Target, the bacterial REDY-like protein HapK: MQTPPNLFILYTLKQGVSPQAFEDWVITTDQPAMRSLARVQSFRTYRAERLLMGEGAPGISYIEAFAIPDLEGFTAEDMAGETVQSIMGAFMGFADAPQFIVVSEIK

Starting nanobody: QVQLVESGGGLVQAGGSLRLSCAASGFIPGELTMAWYRQAPGKEREWVAAIELGINYTRYADSVKGRFTISRDNAKNTVYLQMNSLKPEDTAVYYCNVRVSGPGLRTKDYWGQGTQVTVSA

Folding the sequences together gives this model.
């Protein structure tokens, strides 16, 4: 029984960023650090490969999905912490125009 | 208080080299991006190269990749742009930019006054 994701992050990379360099950072640094936080129950990062239908490329390059049931606690405590501040700083060096979208599942 | 001091522009023949410097002072330690932009007469300002100081990551516009190198002198808080194999189309005013990330994903840009690079055929 998995907690469903409730925070999605959609973005492209800044001009000139190597996708390989970003994805290496995701695997070696971003995911281990964010997954170490007790409030983060799951964290997954997806590369947008292509549109299933239509022409052109997707309007975004990556999608991240977090399961953080206690978002209020995360915002008040974890986001002020060294781990999230360090990761956010590095993330903002790679990412262009990220949107942090809180969602609820429709059942 | 943020201060940017650019230097190193000038006139050079095609195929030549120049090195630009941007000394930054008054910045709060943290999430800094230092970048170079350029603007040719009658054209929009375009990004050239950047270094993400917190993760020591460099990136380049396609038009300069392989010819230009951005680098950092940590001791002097100075960023350089080494420009090799210069072409007449590299002629522009080059601007140093510093972007500082603040709370809540807010950013603030600071700009230098620009230095002229002219590449003669």
């Amino acid at each position: 029984m998995q907690t469903p994701p409730n925070l999605f992050i959609l973005y492209t990379l800044k001009q000139g960023v190597s996708p390989q360099a970003f994805e290496d950072w995701v695997i070696t640094t971003d995911q281990p650090a964010m997954r170490s936080l007790a409030r983060v129950q799951s964290f997954r990062t997806y590369r947008a490969e292509r549109l299933l239908m239509g022409e052109g490329a997707p309007g975004i390059s990556y999608i991240e999905a977090f399961a953080i049931p206690d978002l209020e606690g995360f915002t008040a405590e974890d986001m002020a912490g060294e781990t999230v501040q360090s990761i956010m700083g590095a993330f903002m060096g790679f990412a262009d125009a990220p949107q942090f979208i809180v969602v609820s599942e429709i059942k | 208080q943020v201060q940017l001091v650019e230097s190193g522009g000038g006139l050079v023949q095609a195929g030549g080299s120049l090195r630009l410097s941007c000394a930054a002072s008054g910045f709060i330690p943290g999430e800094l991006t230092m970048a170079w932009y350029r603007q040719a007469p009658g054209k929009e300002r375009e990004w050239v190269a950047a270094i993400e100081l917190g993760i020591n990551y460099t990136r380049y516009a396609d038009s300069v990749k392989g010819r230009f190198t951005i680098s950092r002198d940590n001791a002097k808080n100075t960023v350089y742009l080494q420009m090799n194999s210069l072409k007449p189309e590299d002629t522009a005013v080059y601007y140093c930019n510093v972007r500082v990330s603040g709370p809540g994903l807010r950013t603030k840009d600071y700009w230098g006054q620009g230095t002229q690079v002219t590449v003669s055929a």

The site combines a HapK loop, Lys14 to Ser18, with helical surface around Gly89 to Phe94 and the strand residue Phe100. Initially, the nanobody's CDR2 loop makes most of the contacts, helped by CDR1, CDR3 and framework Trp47. Its residues are numbered sequentially, without an antibody scheme.

All structures and binding outcomes here are computed predictions, not measurements. Mutations are always in the binder, and each variant is compared with the parent sequence, the best design so far.

## Positions 30, 33 and 52

What do p.Gly30Arg, p.Thr33Asn and p.Glu52Asn do together? The variant comes out far behind in the prediction, with no reliable placement on HapK. It gives up the salt bridge from CDR2's Glu52 to target Lys14, but the contacts cannot establish the cause.

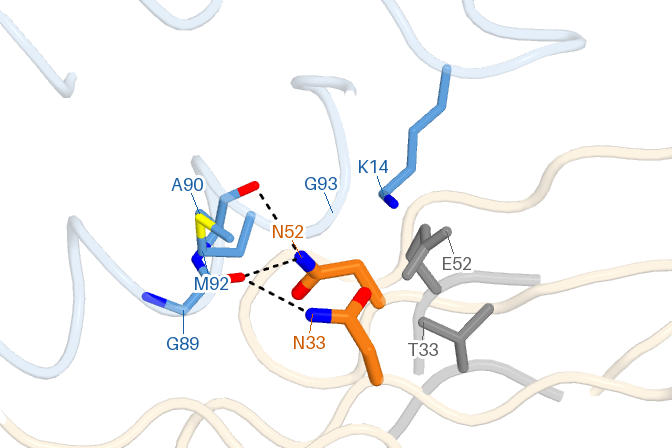
Mutations p.Glu52Asn and p.Thr33Asn near target Lys14 and Gly93, with old side chains gray, new ones orange and target residues blue. These views use one predicted model apiece and draw its polar contacts as dashes; the text goes by what most predictions agree on, which may be fewer bonds.

## Leucine in CDR3

How does p.Ser101Leu fare? It is computed to be favorable and joins the parent sequence. Serine had no consistent partner, whereas leucine meets target Met88, probably burying nonpolar surface. The binder shifts, bringing its Leu32 against target Gly89 and Met92, while its Tyr57 loses target Val17, Ser18 and Ala21.

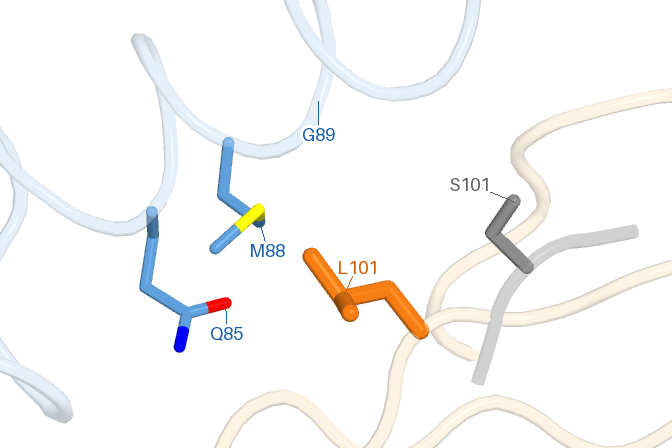
Mutation p.Ser101Leu with target Gln85, Met88 and Gly89.

## Positions 33, 52 and 59

What follows from p.Thr33Ser, p.Glu52Phe and p.Arg59Leu? A much weaker binder is expected, and its position is uncertain. The nonpolar replacements can form neither Glu52's salt bridge to target Lys14 nor Arg59's hydrogen bond to the target Gln15 backbone, which may explain the result.

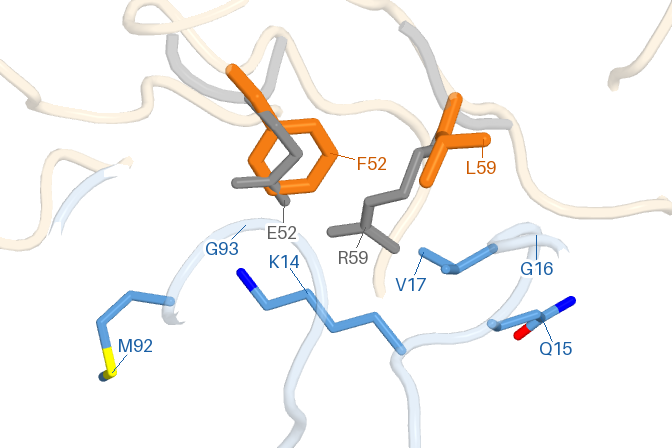
Mutations p.Glu52Phe and p.Arg59Leu, overlaid on the parent pose near target Lys14 and Gln15.

## Arginine and two valines

Do p.Gly30Arg, p.Leu32Val and p.Gly54Val help? The variant comes out ahead in the prediction, and all three are kept. In CDR2, Val54 rests on target Gly89 and Ala90, which glycine only grazed; such small residues plausibly leave room for a branched side chain. Binder Tyr57 also regains target Val17 and Ser18. In CDR1, Arg30 brushes target Gln85, while Val32 loses leucine's contacts. No mutation can be credited alone.

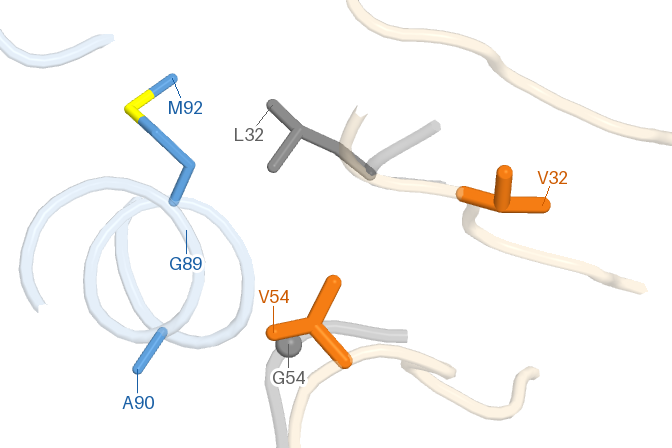
Mutations p.Gly54Val and p.Leu32Val with target Gly89, Ala90 and Met92.

## One mutation per loop

What about p.Thr33Glu, p.Ile55Pro and p.Leu105Gly? The combination is computed to be strongly unfavorable, with no dependable pose. Ile55 covered target Ala90, Gly93 and Phe94, and Leu105 met target Met88 and Phe100. Proline may distort CDR2, while glycine leaves CDR3 without that nonpolar side chain.

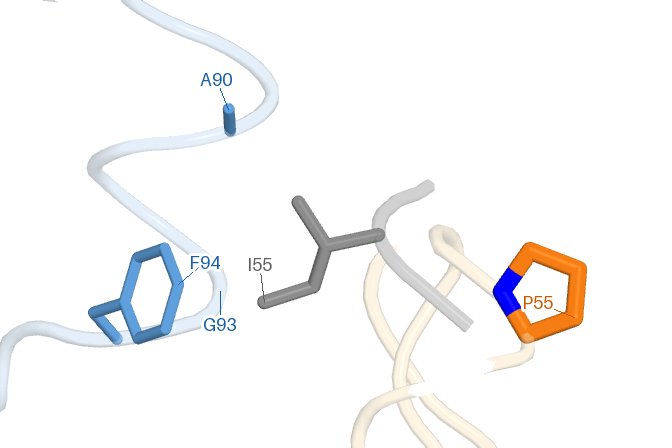
Mutation p.Ile55Pro, overlaid on the parent pose near target Ala90, Gly93 and Phe94.

## Positions 31, 55 and 59

How do p.Glu31Gln, p.Ile55Tyr and p.Arg59Ser compare? They fall far behind in the prediction, which cannot place the binder confidently. Tyrosine may crowd target Ala90, and serine is probably too short to reach the target Gln15 backbone as arginine did.

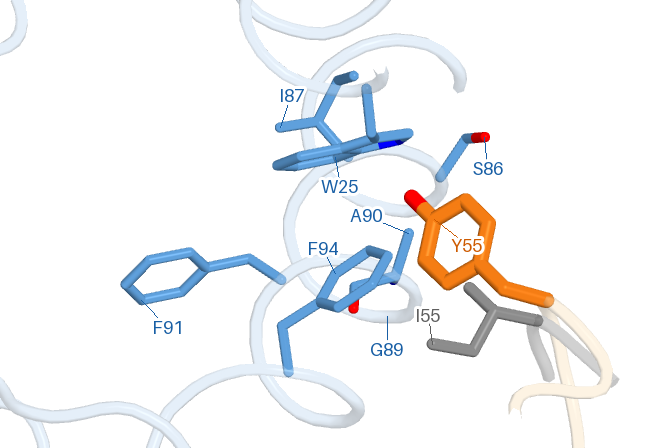
Mutation p.Ile55Tyr, overlaid on the parent pose near target Trp25, Ala90 and Phe94.

## Positions 31, 55 and 106

What happens with p.Glu31Lys, p.Ile55Val and p.Arg106Gly? This variant is expected to be a far weaker binder and has no trustworthy pose. Binder Glu31 only skimmed target Gly89, Arg106 had no steady partner, and valine resembles isoleucine, so the contacts offer little explanation.

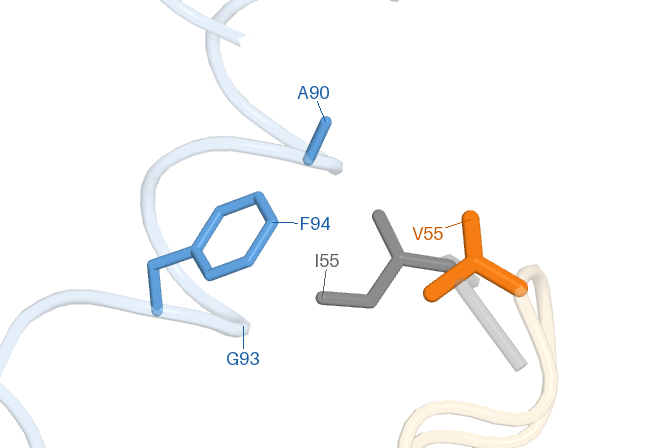
Mutation p.Ile55Val, overlaid on the parent pose near target Ala90 and Phe94.

## Positions 52, 55 and 105

What is the effect of p.Glu52Asn, p.Ile55Thr and p.Leu105Phe? The set is computed to be favorable and enters the parent sequence. Phe105 retains leucine's target partners, Met88 and Phe100, and adds Met79 and Val84, suggesting that a ring fills this nonpolar patch more fully. Asn52 exchanges the salt bridge for a hydrogen bond to the target Gly89 backbone, and Thr55 retains only target Ala90. Binder Arg30, Val32 and Tyr57 gain packing on target Gln85, Gly89 and Phe94, respectively. Asn52 also appeared in the first variant, so context evidently matters.

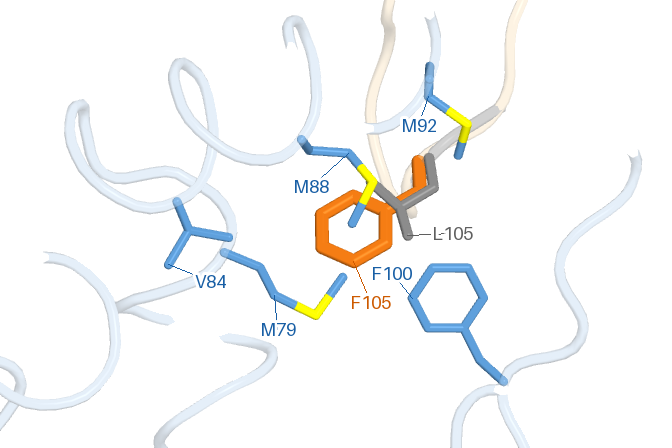
Mutation p.Leu105Phe with target Met79, Val84, Met88 and Phe100, the old binder overlaid on the new pose.

## Positions 55, 59 and 104

Where do p.Thr55Val, p.Arg59Gly and p.Gly104Ser lead? The variant lands far behind in the prediction, without a credible pose. Removing Arg59's side chain, which lay along target Lys14 to Gly16, is a plausible cause, though not an isolated one.

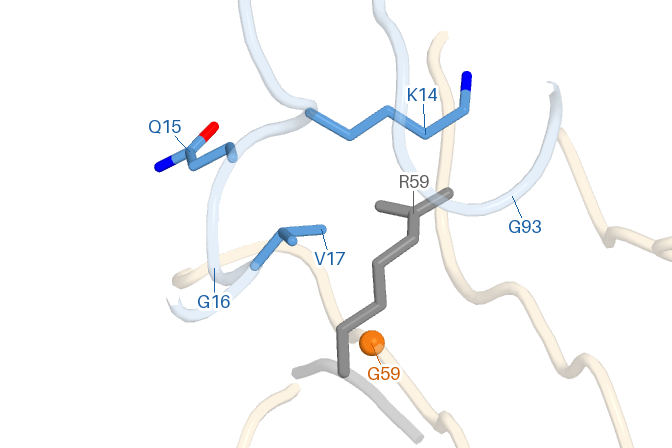
Mutation p.Arg59Gly with target Lys14, Gln15 and Gly16.

## Phenylalanine at 57

What does p.Tyr57Phe do alone? A weaker binder is expected. The CDR2 ring still meets target Ala21 and Phe94, but loses Val17 and the hydrogen bond to the Ser18 backbone. Binder Phe105 also leaves target Phe100. The hydroxyl therefore seems to help anchor the interface.

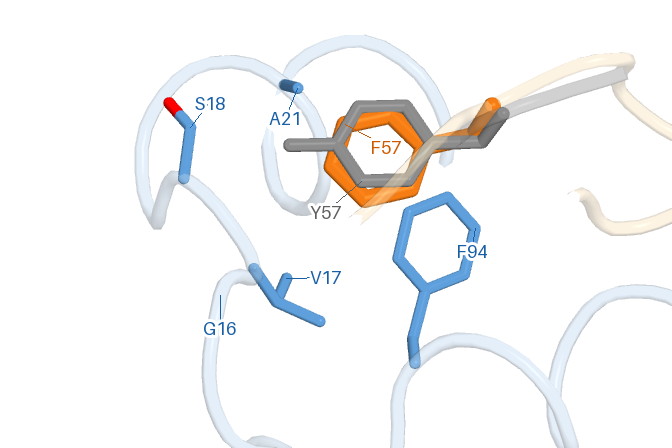
Mutation p.Tyr57Phe with target Val17, Ser18, Ala21 and Phe94.

## Arginine at 57

And p.Tyr57Arg? It is computed to be highly unfavorable, leaving the binder's placement unresolved. Arginine can donate hydrogen bonds, but its flexible, charged side chain probably suits target Val17, Ala21 and Phe94 less well than a ring.

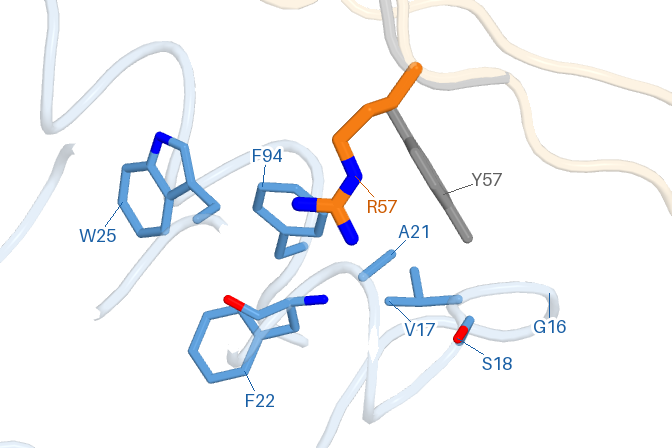
Mutation p.Tyr57Arg, overlaid on the parent pose near target Ser18, Ala21 and Phe94.

## Positions 28, 33 and 104

How do p.Ile28Thr, p.Thr33Asn and p.Gly104Leu perform? The variant is expected to be a stronger binder and becomes the parent sequence. Neither CDR1 position has a steady partner before or after, and Leu104 only brushes target Thr75 and Met79, the latter already grazed by glycine. Binder Leu101 and Thr107 now reach target Met92, so the benefit may come indirectly, through CDR3's shape.

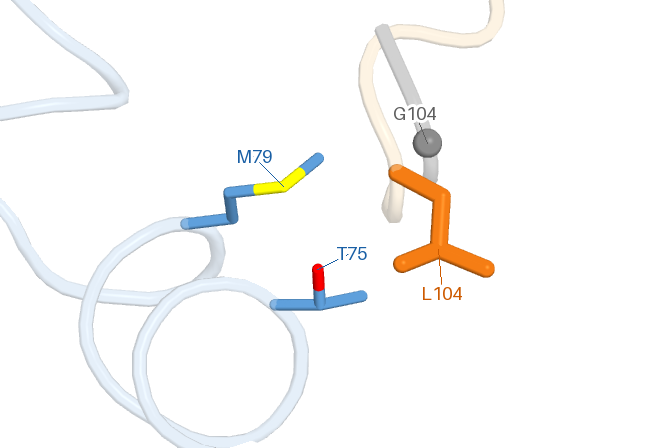
Mutation p.Gly104Leu with target Thr75 and Met79.

## Positions 57, 101 and 105

What comes of p.Tyr57Phe, p.Leu101Glu and p.Phe105Ile? The variant trails far behind in the prediction, and no pose is convincing. Besides removing the hydroxyl at 57, it puts a charge where leucine met target Met88 and Met92 and takes away Phe105's ring. Each could contribute.

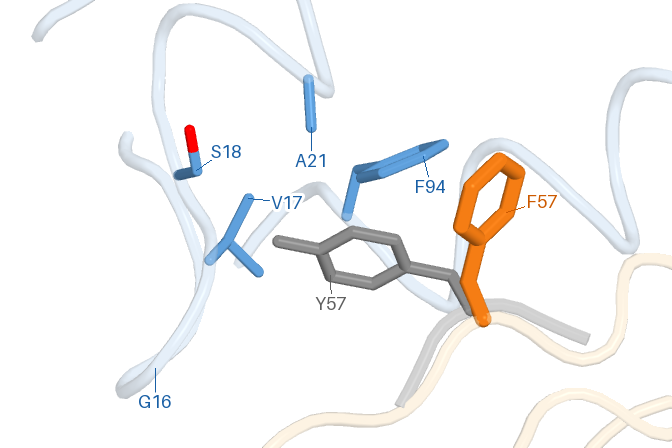
Mutation p.Tyr57Phe, overlaid on the parent pose near target Ser18 and Phe94.

## Positions 54, 101 and 102

What do p.Val54Ser, p.Leu101Arg and p.Gly102Asp bring? They are computed to be very unfavorable, with the binding geometry in doubt. Charge again replaces leucine beside the target's methionines, and serine offers target Gly89 and Ala90 less nonpolar surface than valine, both plausible costs.

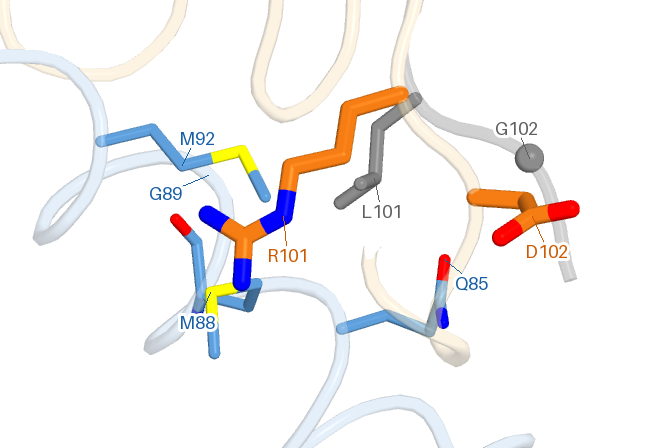
Mutations p.Leu101Arg and p.Gly102Asp, overlaid on the parent pose near target Gln85, Met88 and Met92.

## Threonine at 52

How much does p.Asn52Thr matter? A far weaker binder is expected, with no reliable pose. Asparagine hydrogen-bonded to the target Gly89 backbone and lay against Gly93. Threonine is also polar, but shorter and branched, so it probably cannot reproduce that fit.

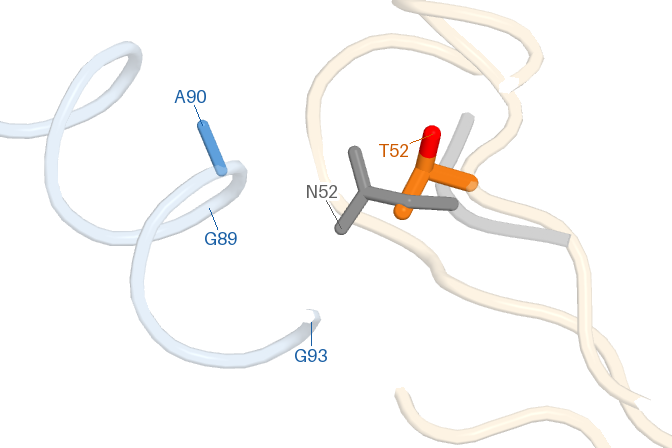
Mutation p.Asn52Thr, overlaid on the parent pose near target Gly89 and Gly93.

## Leucine at 32

What does the reversion p.Val32Leu do? It comes out behind in the prediction. Leucine keeps target Gly89 and adds Met92, but binder Leu101 and Thr107 lose that methionine, and binder Arg30 loses a salt bridge to target Glu82. The larger side chain seems to compete with CDR3.

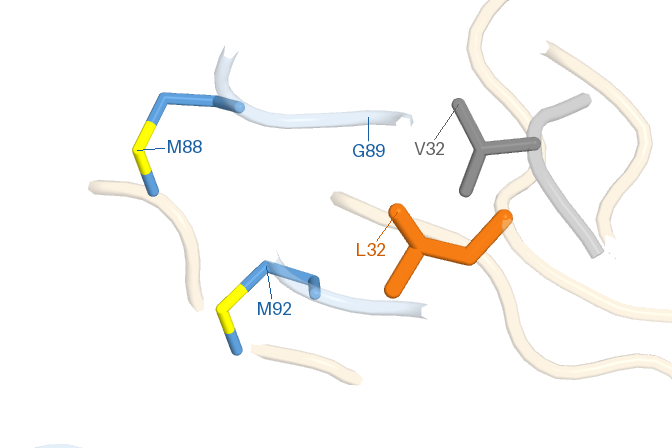
Mutation p.Val32Leu with target Met88, Gly89 and Met92.

## Three CDR2 mutations

How do p.Asn52His, p.Thr55Tyr and p.Arg59Asp fare? The set is computed to be strongly unfavorable, and the binder cannot be placed with confidence. Aspartate might complement target Lys14, but cannot donate arginine's backbone hydrogen bond. The two new rings may also crowd the target helix.

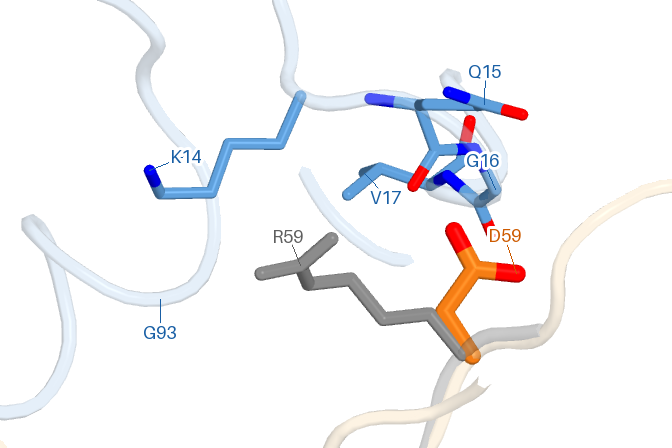
Mutation p.Arg59Asp, overlaid on the parent pose near target Lys14 and Gln15.

## Positions 54, 57 and 99

What results from p.Val54Leu, p.Tyr57Arg and p.Arg99Ser? The variant is expected to be a much weaker binder. Of tyrosine's target partners, Arg57 keeps only Phe94, while Leu54 trades target Ala90 for Ser86. Ser99 removes a positive charge near target Lys14, but any relief seems outweighed, consistent with the result for Arg57 alone.

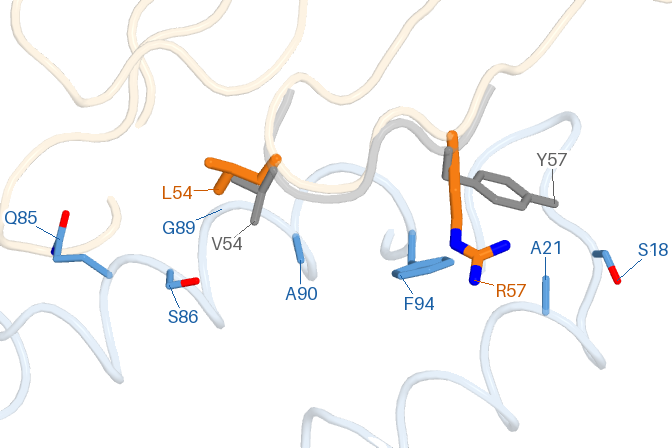
Mutations p.Tyr57Arg and p.Val54Leu with target Ser18, Ser86, Gly89 and Phe94.

## What HapK asks of a binder

The best design is the variant that added p.Ile28Thr, p.Thr33Asn and p.Gly104Leu. It comes out far ahead of the start in the prediction, with a confidently modelled interface.

Its sequence: QVQLVESGGGLVQAGGSLRLSCAASGFTPREVNMAWYRQAPGKEREWVAAINLVTNYTRYADSVKGRFTISRDNAKNTVYLQMNSLKPEDTAVYYCNVRVLGPLFRTKDYWGQGTQVTVSA

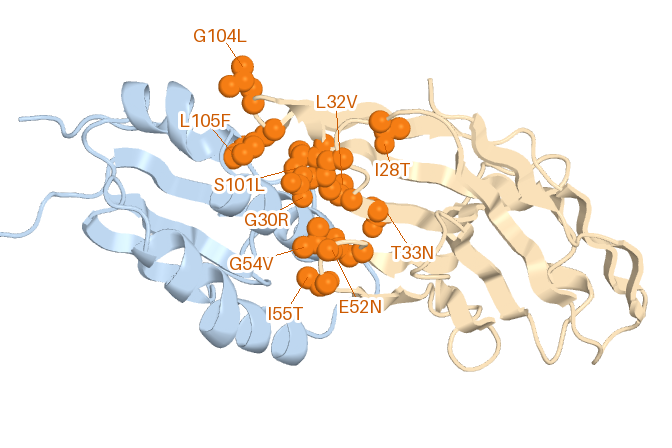
The final complex, with HapK pale blue, the nanobody pale orange and side chains that differ from the start as orange spheres.

Single mutations give the clearest guidance. The predictions favor binder Tyr57, with its ring on target Ala21 and Phe94 and its hydroxyl at the Ser18 backbone, and Asn52, bonding to the target Gly89 backbone. They also favor nonpolar Leu101 on target Met88 and Met92, with a compact Val32 leaving it room.

Combined mutations suggest an aromatic Phe105 for the target's Met79, Val84, Met88 and Phe100 patch, and modest Val54 and Thr55 side chains over target Ala90. Binder Arg30 pairs with target Glu82. Arg59 appears worth keeping for its bond to the target Gln15 backbone despite nearby Lys14, although it was never changed alone.

The predictions argue against phenylalanine or arginine at binder position 57, threonine at 52 and leucine at 32. More tentatively, they discourage charge at 101, rings at 52 or 55, and smaller side chains at 105.